Designing a minibinder against a SUKH-3 immunity protein

A tryptophan sat in a loop of our target, with both a helix and the long tail of an 80-residue binder leaning against it. That target was the SUKH-3 immunity protein of a toxin-antitoxin system. Nothing here was measured: every structure and binding effect was a computational prediction.

The target sequence was: MGEIAVERRTVEWVSNPRDTESALSWQLERVGSAAWQDWSLKFQRMAFGYAQDSGWHDPADALRWLDHHALLHEGAVPRGALVWYQAADRIRVACSLGSGQVVGPLPSGQVGVAELSELSTDYVWSDAHFPFAH

The starting binder was: MLEALRRLMDFLRRLARVGRPSAKDRIMLRADLIYFAYEMTPPEVRAARKRAARERARALGDPDMSDDDNEYDSSATLPR

Predicted structure:
Amino acid sequence: MGEIAVERRTVEWVSNPRDTESALSWQLERVGSAAWQDWSLKFQRMAFGYAQDSGWHDPADALRWLDHHALLHEGAVPRGALVWYQAADRIRVACSLGSGQVVGPLPSGQVGVAELSELSTDYVWSDAHFPFAH
Amino acid sequence: MLEALRRLMDFLRRLARVGRPSAKDRIMLRADLIYFAYEMTPPEVRAARKRAARERARALGDPDMSDDDNEYDSSATLPR
Repeated sequence: MGEIAVERRTVEWVSNPRDTESALSWQLERVGSAAWQDWSLKFQRMAFGYAQDSGWHDPADALRWLDHHALLHEGAVPRGALVWYQAADRIRVACSLGSGQVVGPLPSGQVGVAELSELSTDYVWSDAHFPFAH
Repeated sequence: MLEALRRLMDFLRRLARVGRPSAKDRIMLRADLIYFAYEMTPPEVRAARKRAARERARALGDPDMSDDDNEYDSSATLPR
């Protein structure tokens, strides 16, 4: 194993209860729901299958943690990544469908699919990881 | 701490000279403003906002797996 430091990703990071395709399907089945309008991070945590909260009290808290650990990326967003974006005076999170589209609770108030470029000019992405969720 | 202040000053200088912070710079500034607003908001006001959001969610077909107040979409707006 002489690579403990090399493989330090990081295991909790890749062990989501639902894989990417299942998490995206979970979200697509809920398109139209207004129940999640103030809960974009909770929606994503639950989409990936965690029963307990992520330990982050809001998307900004998550974003600062991810930035501190050098886990935020710019540029093209791979399918299944979490996309953190500005909307008005908030930071919200959606999940990438690839090809510039995302799914999640939208600023309009409903879960939906949207073009990322229409949602915000200011976004970054991370792998879908919830290091403190159980 | 001095390093954090120096980085902030470097960011502000870049903004003043080239005038175009990156998208990441802008969203991280927003995150810092939200954190500041969170800390300046009395806990009872935070709880009331989250409770109202929970009640709206329940009225709209509650997907609630837990009643905790975490993972709420906080804003940079200070209380009135």

The binder's second helix lay along a neighboring patch of hydrophobic and charged residues. Each design made one or two swaps in the parent, meaning the best binder so far.

Let's talk about R26N with I27R. Binder Arg26 formed a salt bridge with target Asp122, while Ile27 nestled among target residues including Leu63, Trp84, Tyr85 and Ile91. The pair badly hurt predicted binding. No reliable pose emerged. Burying a charge in that hydrophobic pocket was a plausible cause, though the lost salt bridge could also have mattered.

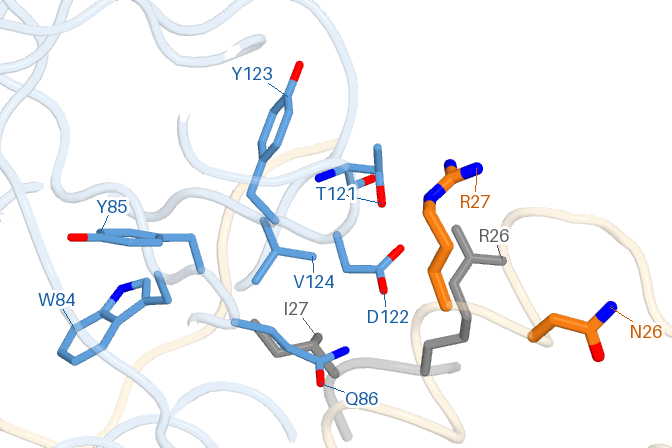
R26N and I27R laid onto the parent's pose near target Trp84, Tyr85 and Asp122, with old side chains gray, new ones orange and target residues blue. Dashes in these pictures mark polar contacts in a single prediction; the text goes by what most predictions agree on, which may be fewer bonds.

Next came K24R with S66A. Binder Lys24 paired with target Asp67, and Ser66 grazed target Lys42 and Arg45. Predicted binding resembled that of the parent. Arg24 kept the salt bridge and hydrogen-bonded to the backbone of target Leu72, so either positive side chain seemed to serve.

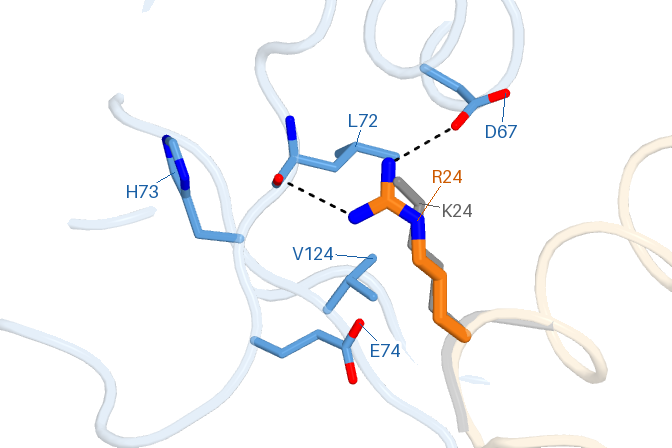
K24R beside target Asp67, Leu72 and Glu74.

I27V shortened the binder side chain lodged against target Leu63, Tyr85 and Ile91. This binder was predicted to match the parent. Val27 touched target Asp122 and Tyr123 instead, suggesting that a smaller hydrophobic residue could find other support.

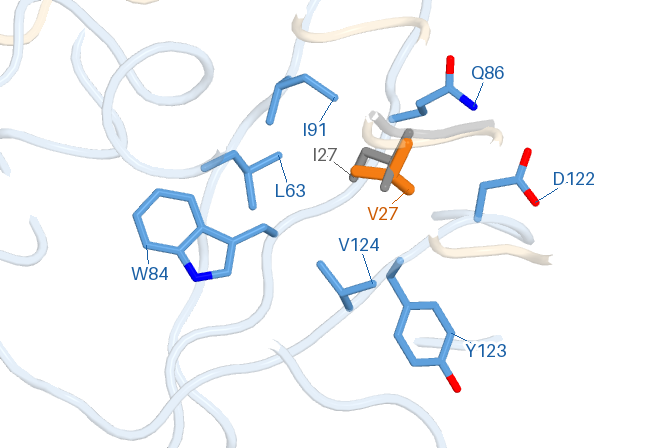
I27V among target Leu63, Ile91, Asp122 and Tyr123.

I34V came with E71V. Binder Ile34 touched target Ala60, Arg90 and Ile91, while Glu71 paired with target Arg45 and hydrogen-bonded to Ser54. Edited this way, the binder was expected to bind about as strongly. Val34 kept only target Ala60, and Val71 only target Leu41. The contacts did not explain why those losses cost so little.

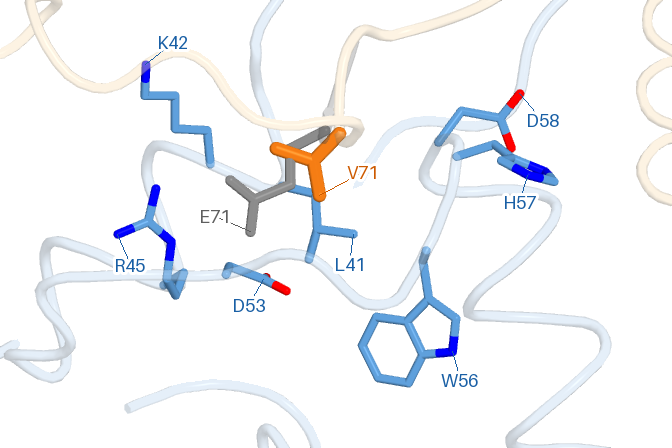
E71V near target Leu41, Lys42 and Arg45.

S66A alone removed the binder hydroxyl at the edge of target Lys42 and Arg45. With it in place, computed affinity held. Ala66 made no lasting contact, and the serine had probably contributed little.

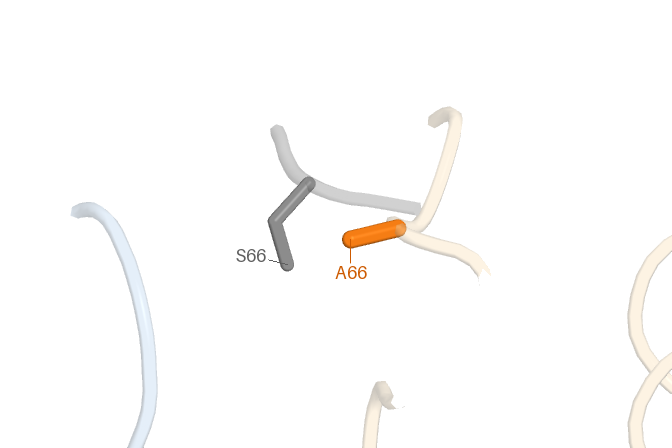
S66A, with the parent laid onto the new pose and no target residue close enough to draw.

E71V then appeared with D73F. Binder Glu71 paired with target Arg45, and Asp73 with target Arg92, amid hydrogen bonds around target Ser40. In the modelled complex, this variant bound about as favorably as the parent. Yet Val71 had no steady partner, and Phe73 only brushed target His57. Perhaps this stretch of tail supplied less than its many contacts implied.

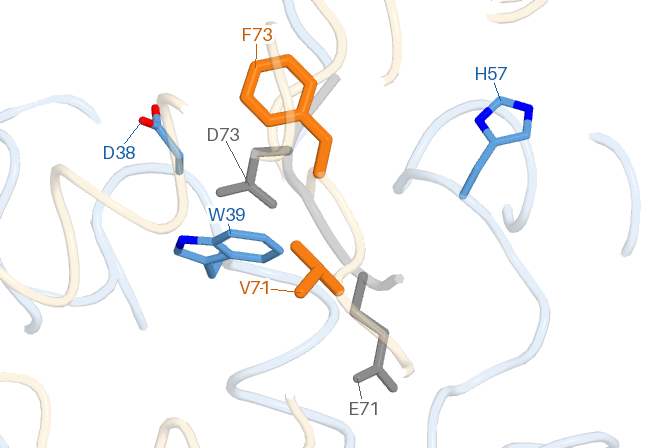
E71V and D73F near target Asp38, Trp39 and His57, with the parent laid onto the new pose.

Let's turn to D32Y, on the binder's second helix, where Asp32 scarcely reached target Arg64. The swap helped predicted binding, and this design became the parent. Tyr32 rested against Arg64, probably because a broad aromatic ring offered the arginine a surface that the short aspartate could not.

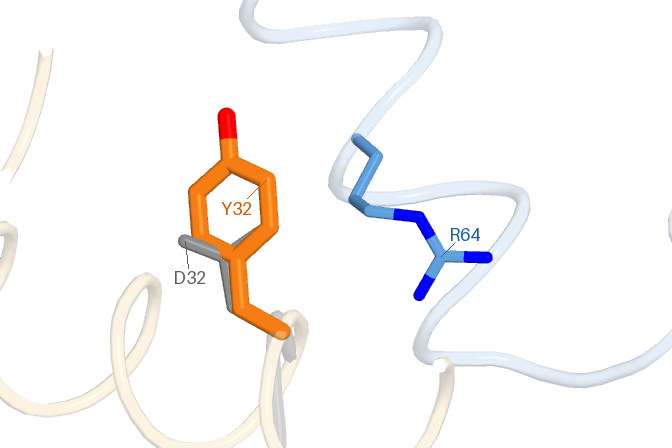
D32Y beside target Arg64.

A31W and A53F enlarged two binder alanines. Ala31 sat against target Ala60 and Leu63, and Ala53 against target Trp39, our opening tryptophan. Predicted binding trailed the parent's by a wide margin. The complex could not be placed with confidence. Crowding seemed likely, although neither swap could be blamed alone.

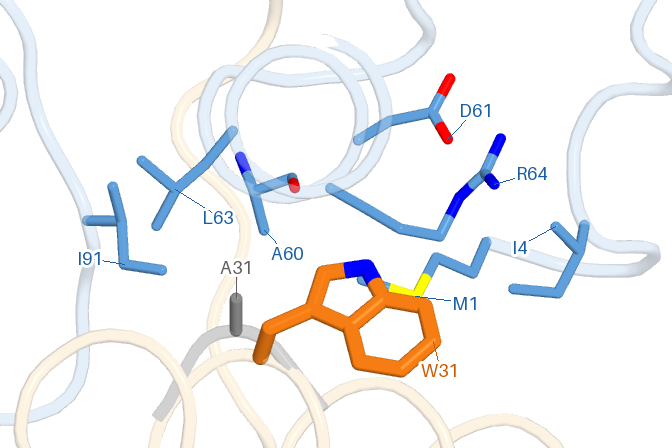
A31W among target Ala60, Leu63 and Arg64.

N70D put a charge on a binder tail residue that hydrogen-bonded to target Asp53 and touched Trp56 and His57. This binder matched the parent in the predictions. Asp70 retained only the His57 contact, perhaps repelled by Asp53, at little apparent cost.

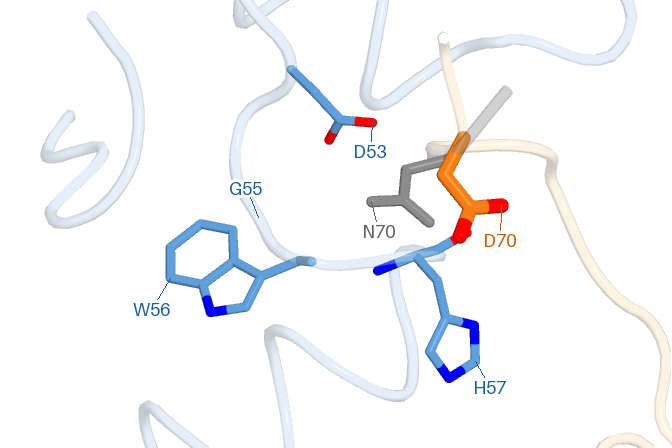
N70D near target Asp53, Trp56 and His57.

L60I reshaped a residue on the binder's third helix that lay against target Ala34 and Ala35. So edited, the binder was predicted to hold on about as strongly. Ile60 covered the same alanines, which apparently accepted either hydrophobic shape.

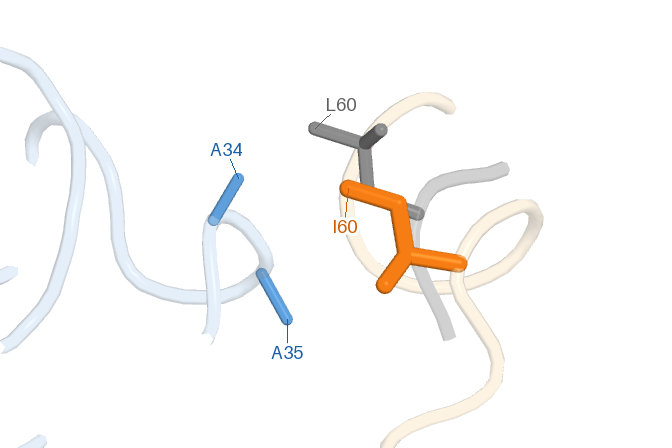
L60I beside target Ala34 and Ala35.

Y35E replaced another binder tyrosine leaning on target Arg64. When it went in, predicted affinity rose, and the swap was carried forward. Glu35 still lay against Arg64 and added a salt bridge, so the arginine now had both an aromatic and an acidic partner. That charge pairing probably explained the gain, though new contacts appeared elsewhere too.

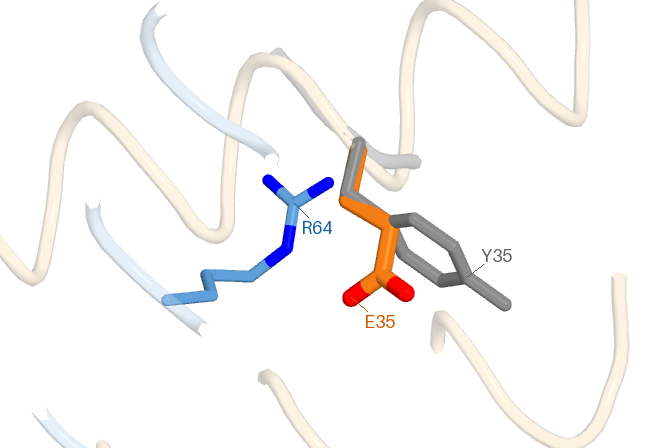
Y35E beside target Arg64.

Y32W came with M65V. Binder Tyr32 touched target Arg64, while Met65 stretched across target Trp36, Trp39 and Lys42. In the modelled complex, this variant bound less favorably than the parent. Trp32 still met Arg64, but Val65 hardly reached the target. Losing methionine's long hydrophobic arm may have been responsible, or the larger ring may have disturbed the helix's seating.

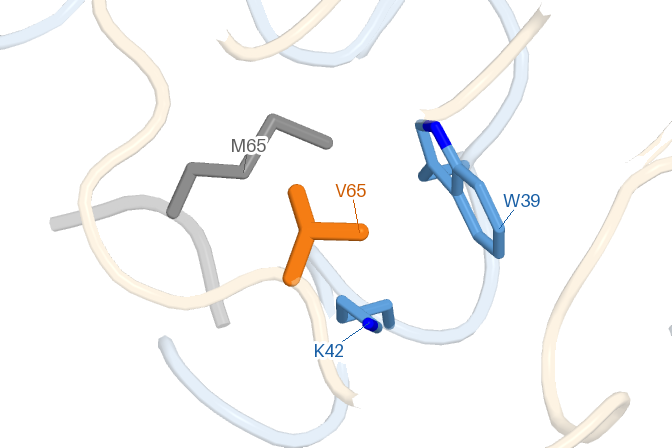
M65V near target Trp39 and Lys42, with the parent laid onto the new pose.

Now consider D62N with S74G, both in the binder's tail. Asp62 paired with target Arg30 and touched Trp36, while Ser74 hydrogen-bonded to target Asp58. Together the swaps helped predicted binding, and both passed into the parent. Asn62 traded the salt bridge for a hydrogen bond to the backbone of target Ala35, and Gly74 merely skimmed target Arg90. Binder Asp69 also gained a salt bridge with target Lys42. A neutral amide and a flexible glycine may have let the tail resettle, but their effects were not separated.

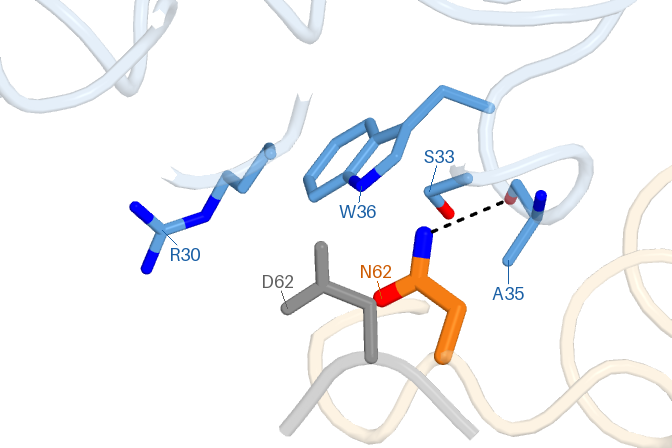
D62N near target Arg30, Ala35 and Trp36.

N70P replaced the binder asparagine that hydrogen-bonded to target Asp53 and touched His57. Computed binding resembled the parent's. Pro70 touched both residues without the hydrogen bonds, again suggesting that those bonds were dispensable.

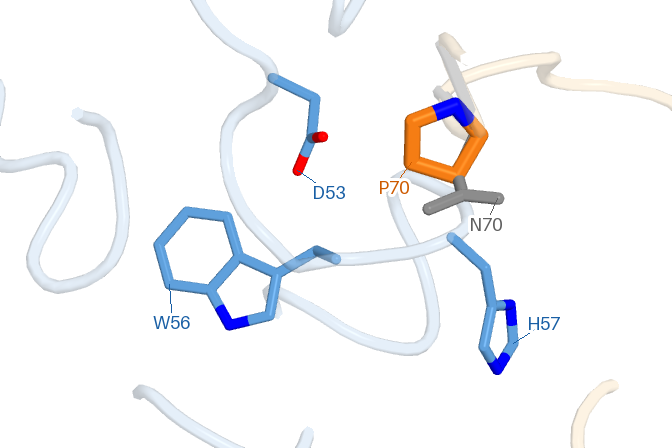
N70P near target Asp53, Trp56 and His57.

R54W changed an arginine on the binder's third helix that only grazed target Trp39. The resulting binder was predicted to match the parent. Trp54 settled against Trp39, but binder Met65 lost touch with target Trp36, possibly offsetting any gain.

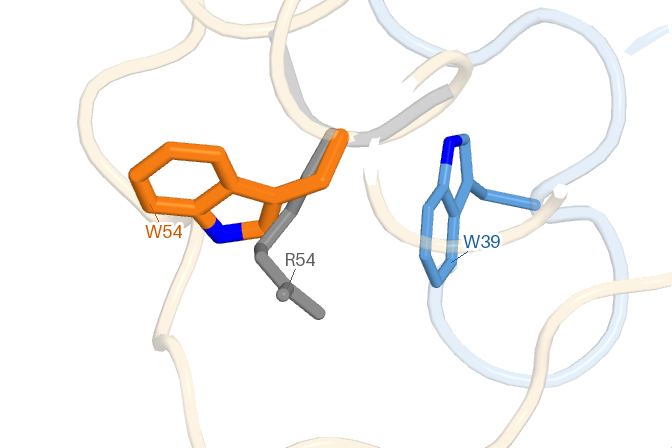
R54W beside target Trp39.

K24N and E35W altered two charged binder residues: Lys24, paired with target Asp67, and Glu35, paired with target Arg64. With both swaps, the binder was expected to bind about as strongly as the parent. Asn24 hydrogen-bonded to target Asp67 and Glu74, Trp35 lay on Arg64, and binder Arg14 took up a salt bridge with Asp67. These contacts may have made up for the lost pairings.

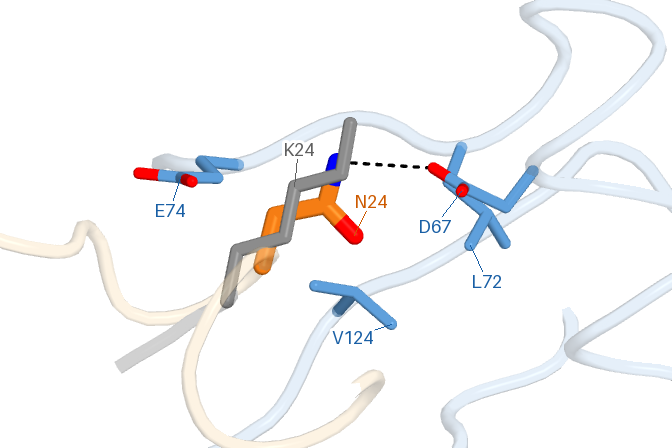
K24N near target Asp67, Leu72, Glu74 and Val124.

The best design overall carried D32Y, Y35E, D62N and S74G, and was predicted to bind far better than the start, with a confidently modelled interface.

Its sequence was: MLEALRRLMDFLRRLARVGRPSAKDRIMLRAYLIEFAYEMTPPEVRAARKRAARERARALGNPDMSDDDNEYDGSATLPR

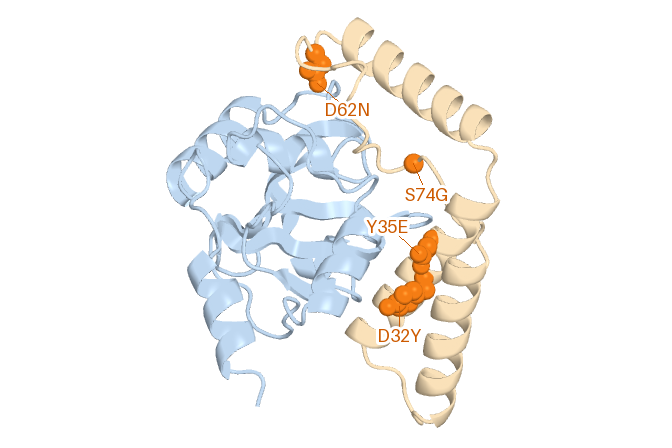
The whole final complex, with the target pale blue, the binder pale orange and the side chains that differ from the start as orange spheres.

So what did this target want? Around target Arg64, the predictions favored tyrosine at binder position 32 and glutamate at 35, each supported by a single swap, although tryptophan at 35 was tolerated alongside K24N. On the same binder helix, they favored keeping a hydrophobic isoleucine or valine at 27 and a small alanine at 31, with Arg26 facing target Asp122 and a positive or hydrogen-bonding residue at 24 facing target Asp67.

Near target Trp36 and Trp39, the favored binder had a small Ala53, a long Met65 and a neutral Asn62, the last accompanied by Gly74 farther along the tail. Binder positions 66, 70, 71 and 73 were forgiving, even where their contacts looked elaborate. The predictions argued against three pairings: a charge at 27 with loss of Arg26, bulky rings at 31 and 53, and tryptophan at 32 with a shortened side chain at 65.